# Editing a nanobody against a Serratia HTH luxR-type domain-containing protein

Target sequence (possibly one domain of the protein): MINQKRYRVAVVSPCRFFQAGIWALLNTHSLLRVWHCQKAAEAQWYLDAQPVDVLVMSLHVGQQADLLLALRFIQQVRISFPGVALMVILDDPIPYLVTRLRRLGVRHIVDLGQPLVMWHAQLRQILLGEDSRAGCTLPGCDEETLSMGERQVVEYLIQGMTPAEIAALTRRSIKTISTQKGIAMHKLGIRHYAQLIAIQSVFTDSWLPHDGVQMVGELTPSLWYYC

Starting nanobody (VHH): QVQLVESGGGLVQAGGTLKLSCAASGSISSDYYMAWYRQAPGKQRELVASILDSGRTLYADSVKGRFTISKDNAENTLYLRMNSLKPEDTAVYYCKASIFSARIVGTYWGQGTQVTVSS

Predicted complex (target, then binder):
Amino acid sequence: MINQKRYRVAVVSPCRFFQAGIWALLNTHSLLRVWHCQKAAEAQWYLDAQPVDVLVMSLHVGQQADLLLALRFIQQVRISFPGVALMVILDDPIPYLVTRLRRLGVRHIVDLGQPLVMWHAQLRQILLGEDSRAGCTLPGCDEETLSMGERQVVEYLIQGMTPAEIAALTRRSIKTISTQKGIAMHKLGIRHYAQLIAIQSVFTDSWLPHDGVQMVGELTPSLWYYC
Amino acid sequence: QVQLVESGGGLVQAGGTLKLSCAASGSISSDYYMAWYRQAPGKQRELVASILDSGRTLYADSVKGRFTISKDNAENTLYLRMNSLKPEDTAVYYCKASIFSARIVGTYWGQGTQVTVSS
């Protein structure tokens, strides 16, 4: 009997329970060979050592130490291994993150909480090399919908300022700052301050590109205030 | 930026031993792997051995049992101890680091060190 394993899948997840759930789902397909990785370096290690057809990554927004690092790893995979299909699984598909992942060329972005039937459809799509379509309805956002005032409030919040501190700095009422925060968070699809902090490095990276700055040192909070 | 500098190459007779070193400049603290690759004239660069930050290792079949990869965490230095060298081990040996820390993301290569095994 000839070996019929056709698809080589690397799964990156820091959460053992998440890996077990995805592992069970993936093992319903006898045509898969699966490697489980906890970190990006282990996944890269497999990618460099042998052919991989699909990379599956889970991103746990509230537990991810640095989402920017995960997005940079995804970018490196897209550049170095363009033939590897990517599926990114989000435990909280914040529209801002969905948009950023789409900009990196990730075509399979999956809500961890989706119904089981959608998991089977999505898995089939990625294994057959199809783009994610009608079964995926995750909303994105348009960063250009933030007003300048709203974006400025978000940037101060990311620097660790409270609404009261922002109000004092900008000589505006706390009510005005709270309103702008609420509108901005709604437009980004962020419901809690902890979610805003979780995406801070991704959000601010698009604001402060520095050509030639290697090993970017930590910027002081004063450099992050809107001048 | 991480810079990788290989040393320890040279000319050796078949059956001999060499120890390659790769010193890494810059901060390498977590979530990385390092590797030795080699490229013989007219051939593609190939993996020789690799080591994860956890200490797990991988060897090419052609060097298994003869070569040992190791890392000194305090000195940020990668080693390749090569025993029972054969003429077919003749190549330029390259150090590689793939790093996924908060401040450094990327793959870095050294300039290489020549190993020549005479029969």
């Amino acid at each position: 009997m000839i070996n019929q394993k056709r698809y080589r899948v690397a799964v990156v997840s820091p959460c053992r329970f998440f890996q077990a759930g995805i592992w069970a789902l993936l093992n319903t397909h006898s045509l898969l060979r699966v490697w489980h990785c906890q970190k990006a370096a282990e996944a890269q290690w497999y990618l460099d050592a042998q052919p991989v057809d699909v990379l599956v990554m889970s991103l746990h927004v509230g537990q991810q130490a640095d989402l920017l690092l995960a997005l940079r790893f995804i970018q490196q995979v897209r550049i170095s291994f363009p033939g590897v299909a990517l599926m990114v699984i989000l435990d909280d598909p914040i529209p801002y993150l969905v948009t950023r992942l789409r900009r990196l060329g990730v075509r399979h972005i999956v809500d961890l909480g989706q119904p089981l039937v959608m998991w089977h459809a999505q898995l089939r799509q990625i294994l057959l090399g199809e783009d994610s379509r009608a079964g995926c309805t995750l909303p994105g956002c348009d960063e250009e919908t933030l007003s300048m005032g709203e974006r400025q409030v978000v940037e101060y919040l990311i620097q660790g300022m409270t609404p009261a501190e922002i109000a004092a700095l900008t000589r505006r009422s706390i009510k005005t700052i709270s309103t702008q925060k609420g509108i901005a968070m709604h437009k980004l699809g962020i419901r809690h301050y902890a979610q805003l902090i979780a995406i801070q490095s991704v959000f601010t990276d698009s604001w402060l590109p520095h050509d030639g700055v290697q090993m970017v040192g930590e910027l002081t909070p004063s450099l992050w205030y809107y001048c | 930026q991480v810079q990788l500098v290989e040393s320890g190459g040279g000319l050796v007779q078949a059956g001999g031993t060499l120890k390659l070193s790769c010193a890494a400049s810059g901060s390498i603290s977590s979530d990385y792997y390092m590797a030795w690759y080699r490229q013989a004239p007219g051939k593609q660069r190939e993996l020789v051995a690799s080591i994860l930050d956890s200490g797990r290792t991988l060897y090419a079949d052609s060097v298994k049992g003869r070569f040992t990869i190791s890392k000194d965490n305090a000195e940020n230095t990668l080693y390749l101890r090569m025993n029972s060298l054969k003429p077919e081990d003749t190549a330029v040996y390259y150090c590689k680091a793939s790093i996924f820390s908060a401040r450094i993301v990327g793959t870095y290569w050294g300039q290489g060190t020549q190993v020549t095994v005479s029969s």

The site was mostly helical, spanning target K39 to A49 and a second stretch around target F73. In the starting design, binder CDR2 gathered around target W45, while F100 in binder CDR3 lay against target A40, A41, Q44, F73 and Q76. Salt bridges joined binder R56 to target E42 and binder K96 to target D48.

All structures and binding effects here were computed, and only experiments could confirm them. Numbering runs sequentially along each chain rather than by an antibody scheme, and residues not marked "target" belong to the binder. Each variant was made from and compared with the reference, the best design up to that point.

## 1. L52I+S101R

This pair was predicted to be very harmful. In CDR2, I52 kept leucine's contacts with target E42 and W45 and added target A41, while CDR3 position 101 still only grazed target L69. The binder shifted, gaining a salt bridge from D53 to target K39 but losing hydrogen bonds from D31 to the target A41 backbone and from S50 to target W45. Those losses may have outweighed the gains.

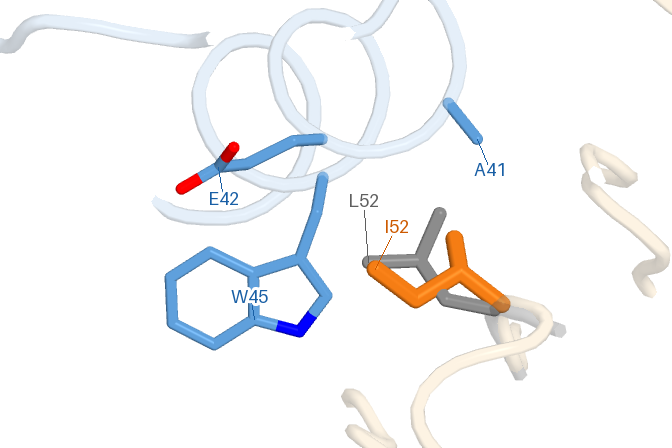
L52I beside target A41, E42 and W45, with the old binder laid onto the new pose, the old side chain gray, the new one orange and target residues blue. Throughout, dashed lines are the polar contacts of just the one model drawn; the text counts only contacts that most of the models share.

## 2. T57Y+L58K

T57Y+L58K scored above the reference and replaced it. Before and after, CDR2 position 57 brushed target W45 and position 58 packed against it, as lysine's long hydrocarbon stem allows. The contacts did not explain the gain or show which edit supplied it.

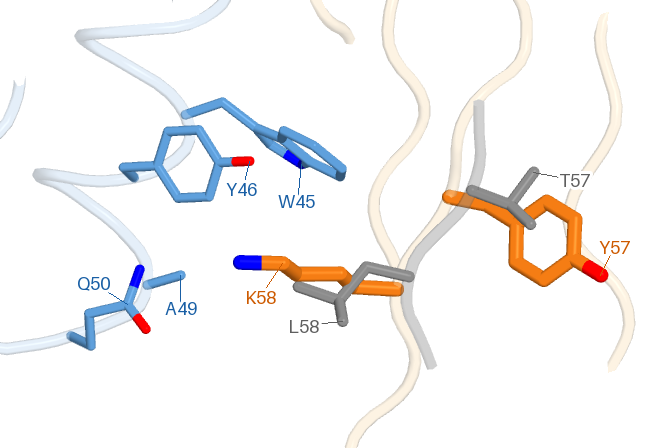
T57Y+L58K near target W45, Y46, A49 and Q50.

## 3. Y33L+R56K

These edits were predicted to be harmless but no help, and were not kept. In CDR1, L33 preserved tyrosine's packing against target Q44 and W45 but lost its contact and hydrogen bond with target D48. K56 retained the salt bridge to target E42 without arginine's hydrogen bond to target Y46. The pose moved, and both hydrogen bonds appeared dispensable.

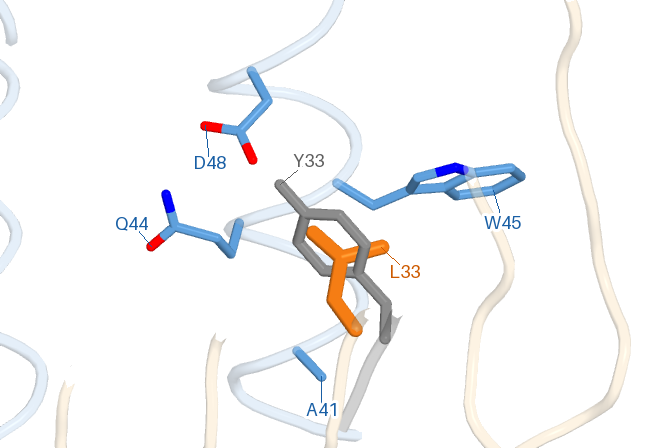
Y33L with target A41, Q44, W45 and D48.

## 4. S98N

The modelled interaction got weaker with S98N. This CDR3 serine had lightly touched target Q44 and D48, whereas the larger asparagine rested against target Q44. The closer contact gave no clear reason for the decline.

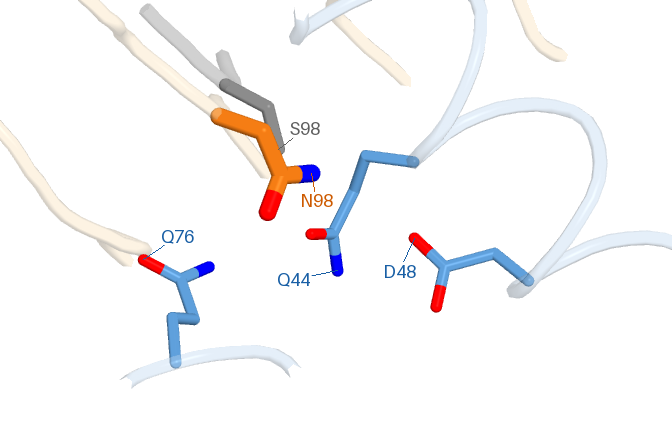
S98N beside target Q44, D48 and Q76.

## 5. S50G+R56W

By the model, this variant was far less likely to bind, and it could not be placed reliably. Glycine removed the hydroxyl that had hydrogen-bonded to target W45, and tryptophan removed the charge paired with target E42. Either CDR2 loss could have been responsible.

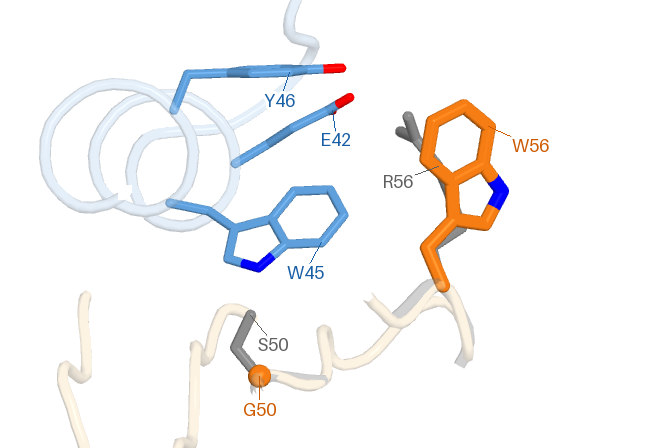
S50G+R56W laid onto the earlier design's pose, near target E42, W45 and Y46.

## 6. S30D+Y33L+S98N+R103A

Together these edits were predicted to be helpful, and all entered the reference. Positions 30 and 103 had lacked stable contacts; now D30 made a backbone hydrogen bond with target K39, and A103 grazed target R72. L33 and N98 packed as in variants 3 and 4. Elsewhere, K58 reached target Y46 and A49 and framework L47 met target A49, while R56 lost its hydrogen bond to target Y46.

A more negative binder surface may have suited the positive target K39 and R72. No edit could be credited individually, however, and S98N alone had been unfavorable.

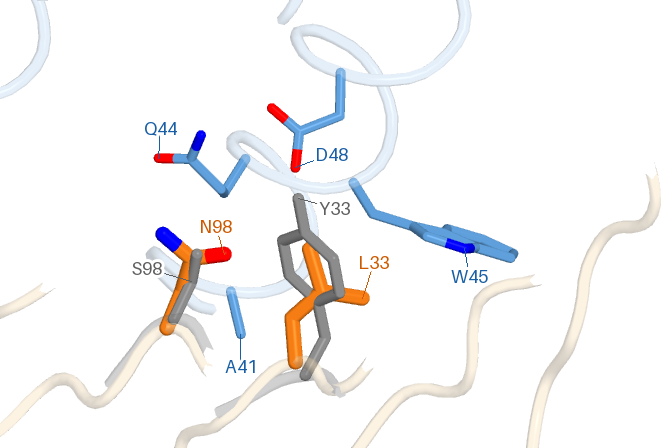
Y33L+S98N among target A41, Q44, W45 and D48.

## 7. F100L+T107N

This CDR3 pair scored far below the reference and gave no dependable pose. F100 had fitted against target A40, A41, Q44 and F73, and T107 had hydrogen-bonded to target Q76. Leucine may have filled the ring's space poorly, or asparagine may have disrupted that bond.

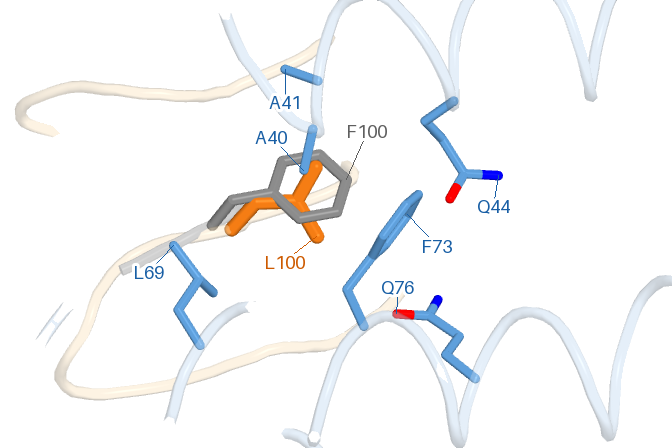
F100L with target A40, A41, Q44, L69, F73 and Q76.

## 8. L33T

L33T was inferior by the score. Leucine had covered target Q44 and W45, while threonine lay against target A41 and W45, and K58 lost contact with target Y46. Hydrogen bonds gained from R56 to target Y46 and from N98 to target D48 did not compensate. Position 33 may have needed the longer reach that leucine and tyrosine shared.

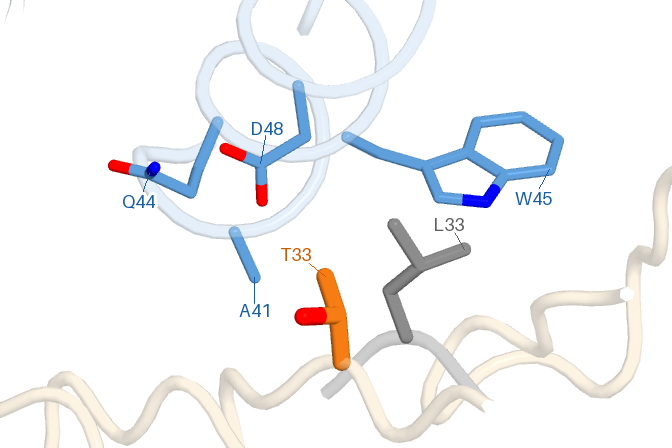
L33T near target A41, Q44, W45 and D48.

## 9. K58W

K58W scored about level with the reference and was not adopted. Tryptophan kept lysine's packing against target W45 and A49 but not target Y46, which regained its hydrogen bond from R56. A large aromatic ring apparently offered no net advantage here.

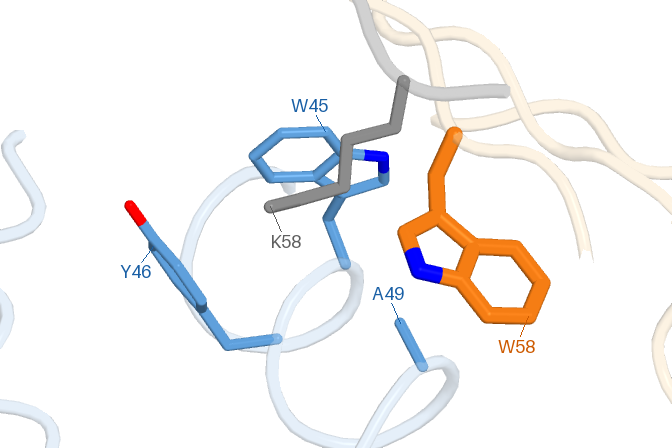
K58W beside target W45, Y46 and A49.

## 10. S101I

With S101I, the modelled interaction weakened. Isoleucine, like serine, only skimmed target L69, while D30 traded its backbone hydrogen bond with target K39 for a salt bridge. These contacts left the result unexplained, although the extra bulk may have disturbed CDR3.

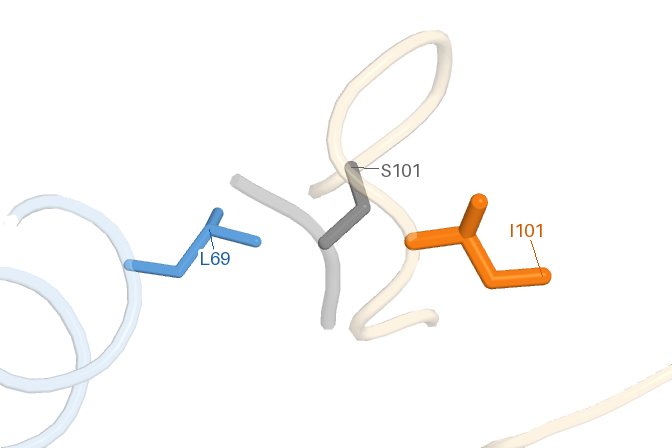
S101I next to target L69.

## 11. L33F+S101R+A102G+G106K

This set was predicted to be severely harmful, leaving no trustworthy pose. L33 had packed against target Q44 and W45, S101 and A102 had made light contacts around target L69, and G106 had had no steady partner. Crowding or altered CDR3 flexibility was plausible, but the edits could not be separated.

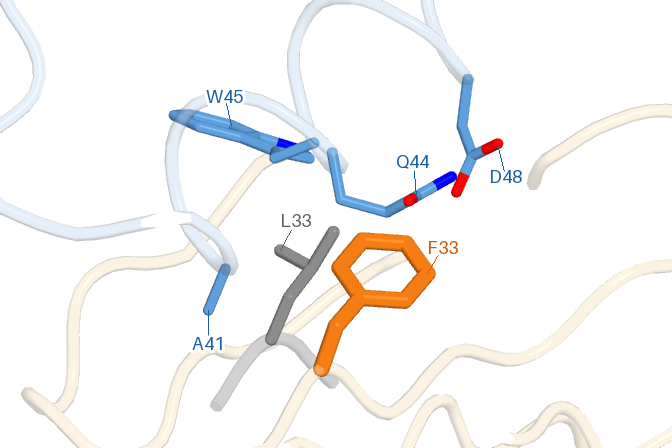
L33F with target A41, Q44, W45 and D48.

## 12. G106A

G106A was superior by the score and became the reference. Glycine had made no lasting contact, whereas alanine just reached target Q76. With so little new contact, the methyl group may have helped mainly by restricting the CDR3 backbone.

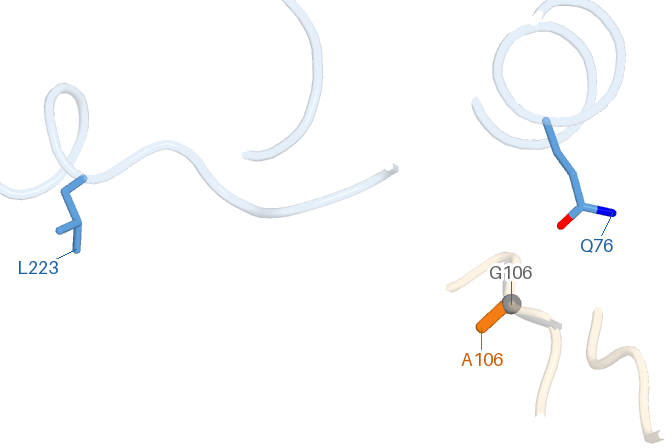
G106A with target Q76 and L223.

## 13. K58D+S101T

The modelled interaction was about unchanged by K58D+S101T, so the reference stayed. D58 remained against target W45 but lost target Y46, and T101 kept serine's glancing contacts with target L69 and R72. Tolerance of the reversal suggested that charge mattered little at position 58.

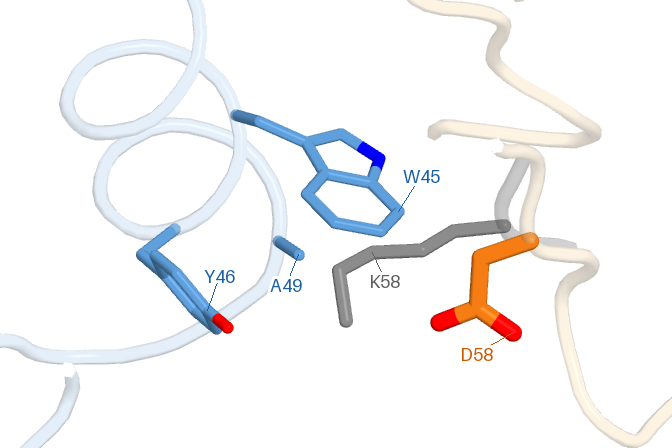
K58D near target W45, Y46 and A49.

## 14. F100P

F100P made binding far less likely, by the model, and no reliable pose emerged. Proline removed the aromatic ring that had sat against target A40, A41, Q44 and F73. It also constrains the backbone, so both lost packing and a distorted loop may have contributed.

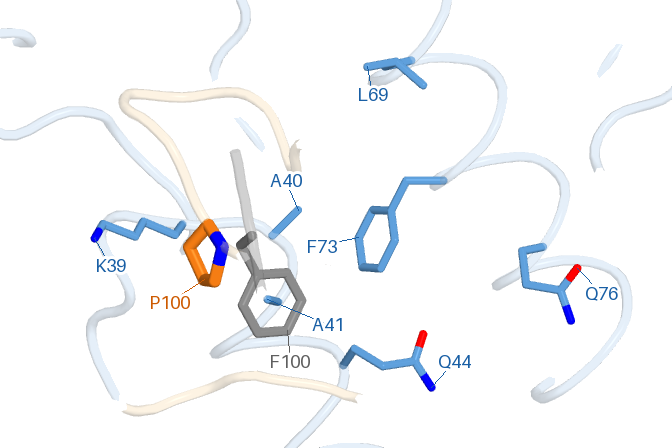
F100P among target K39, A40, A41, Q44, L69, F73 and Q76.

## 15. D53T+N98G+F100W+A106S

This combination was far inferior by the score, and its placement was uncertain. It removed the D53 charge paired with target K39 and the N98 side chain lying against target Q44, and added a hydroxyl where A106 had grazed target Q76. Tryptophan may also have been too large for the space beside target F73, though no cause was isolated.

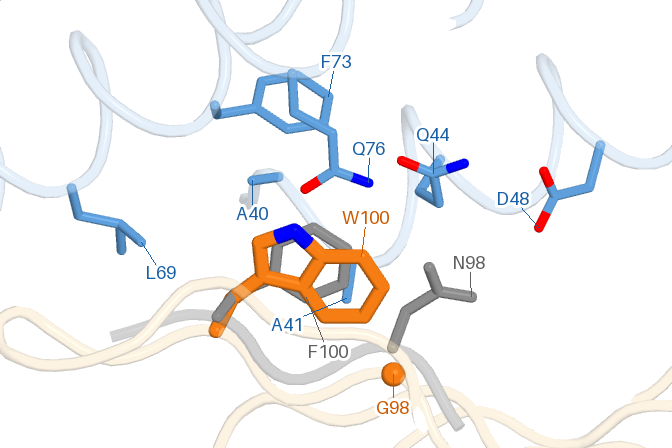
N98G+F100W with target A40, A41, Q44, D48, L69, F73 and Q76.

## 16. L52F+R56A+F100W+S101I

The modelled interaction became much weaker with these edits, and no convincing pose was found. Alanine could not replace the R56 salt bridge to target E42. Larger rings may have crowded the spots where L52 had met target W45 and F100 had met target F73, and S101I had already been unfavorable alone.

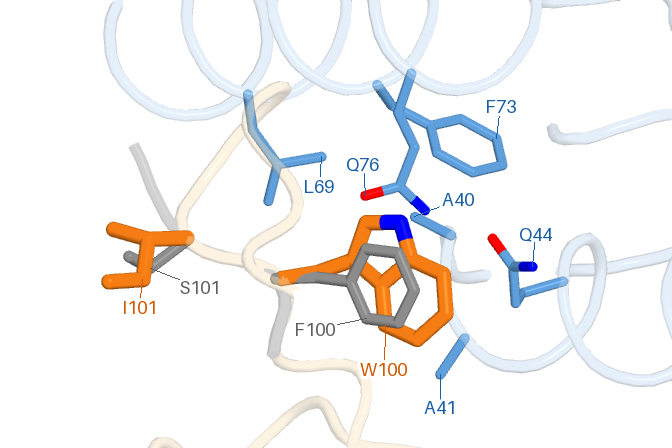
F100W+S101I laid onto the earlier design's pose, beside target A40, A41, Q44, L69, F73 and Q76.

## 17. K58V

K58V was predicted to be harmless, with no gain to carry forward. The shorter valine kept lysine's contact with target W45 and gave up target Y46, again suggesting that the latter contact was optional.

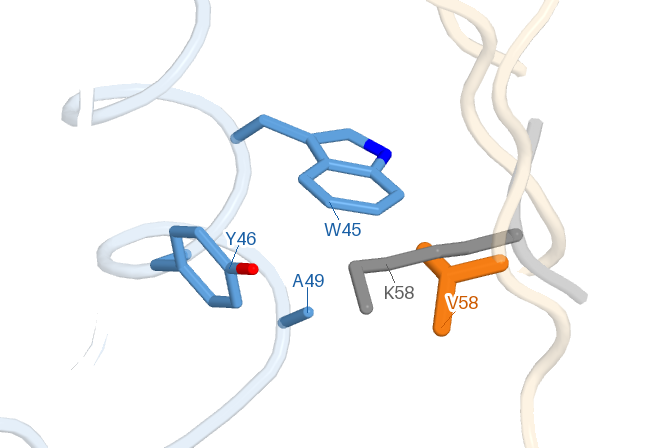
K58V beside target W45, Y46 and A49.

## The final design

Variant 12 was the best overall: QVQLVESGGGLVQAGGTLKLSCAASGSISDDYLMAWYRQAPGKQRELVASILDSGRYKYADSVKGRFTISKDNAENTLYLRMNSLKPEDTAVYYCKANIFSAAIVATYWGQGTQVTVSS

It carried S30D+Y33L+T57Y+L58K+S98N+R103A+G106A, scored far above the start and had a confidently predicted interface.

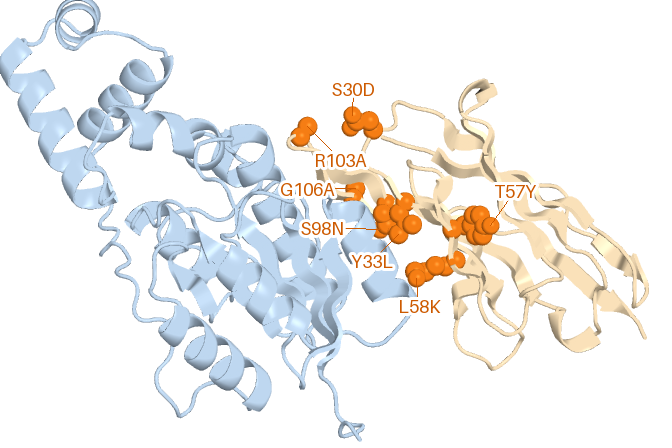
The final complex, with the target pale blue, the binder pale orange and side chains that differ from the start as orange spheres.

## What this target wants from a binder

The predictions favored nonpolar packing around target W45, supplied by L33 and L52 beside a hydrogen bond from S50, and phenylalanine at position 100 against target A40, A41, Q44 and F73. Complementary charges flanked this packing: D53 with target K39, a basic residue at 56 with target E42, and K96 with target D48. Along the second target stretch, the favored CDR3 packed V105 against target R72, F73 and Q76, hydrogen-bonded T107 to target Q76, and had alanine rather than glycine at 106. Position 58 accepted varied side chains, all touching target W45.

The predictions disfavored threonine at 33 and bulky residues at 101, where serine or threonine sufficed. Every variant that removed the positive charge at 56 or replaced F100 scored far lower, so both changes are best avoided, although among those edits only F100P was tested alone.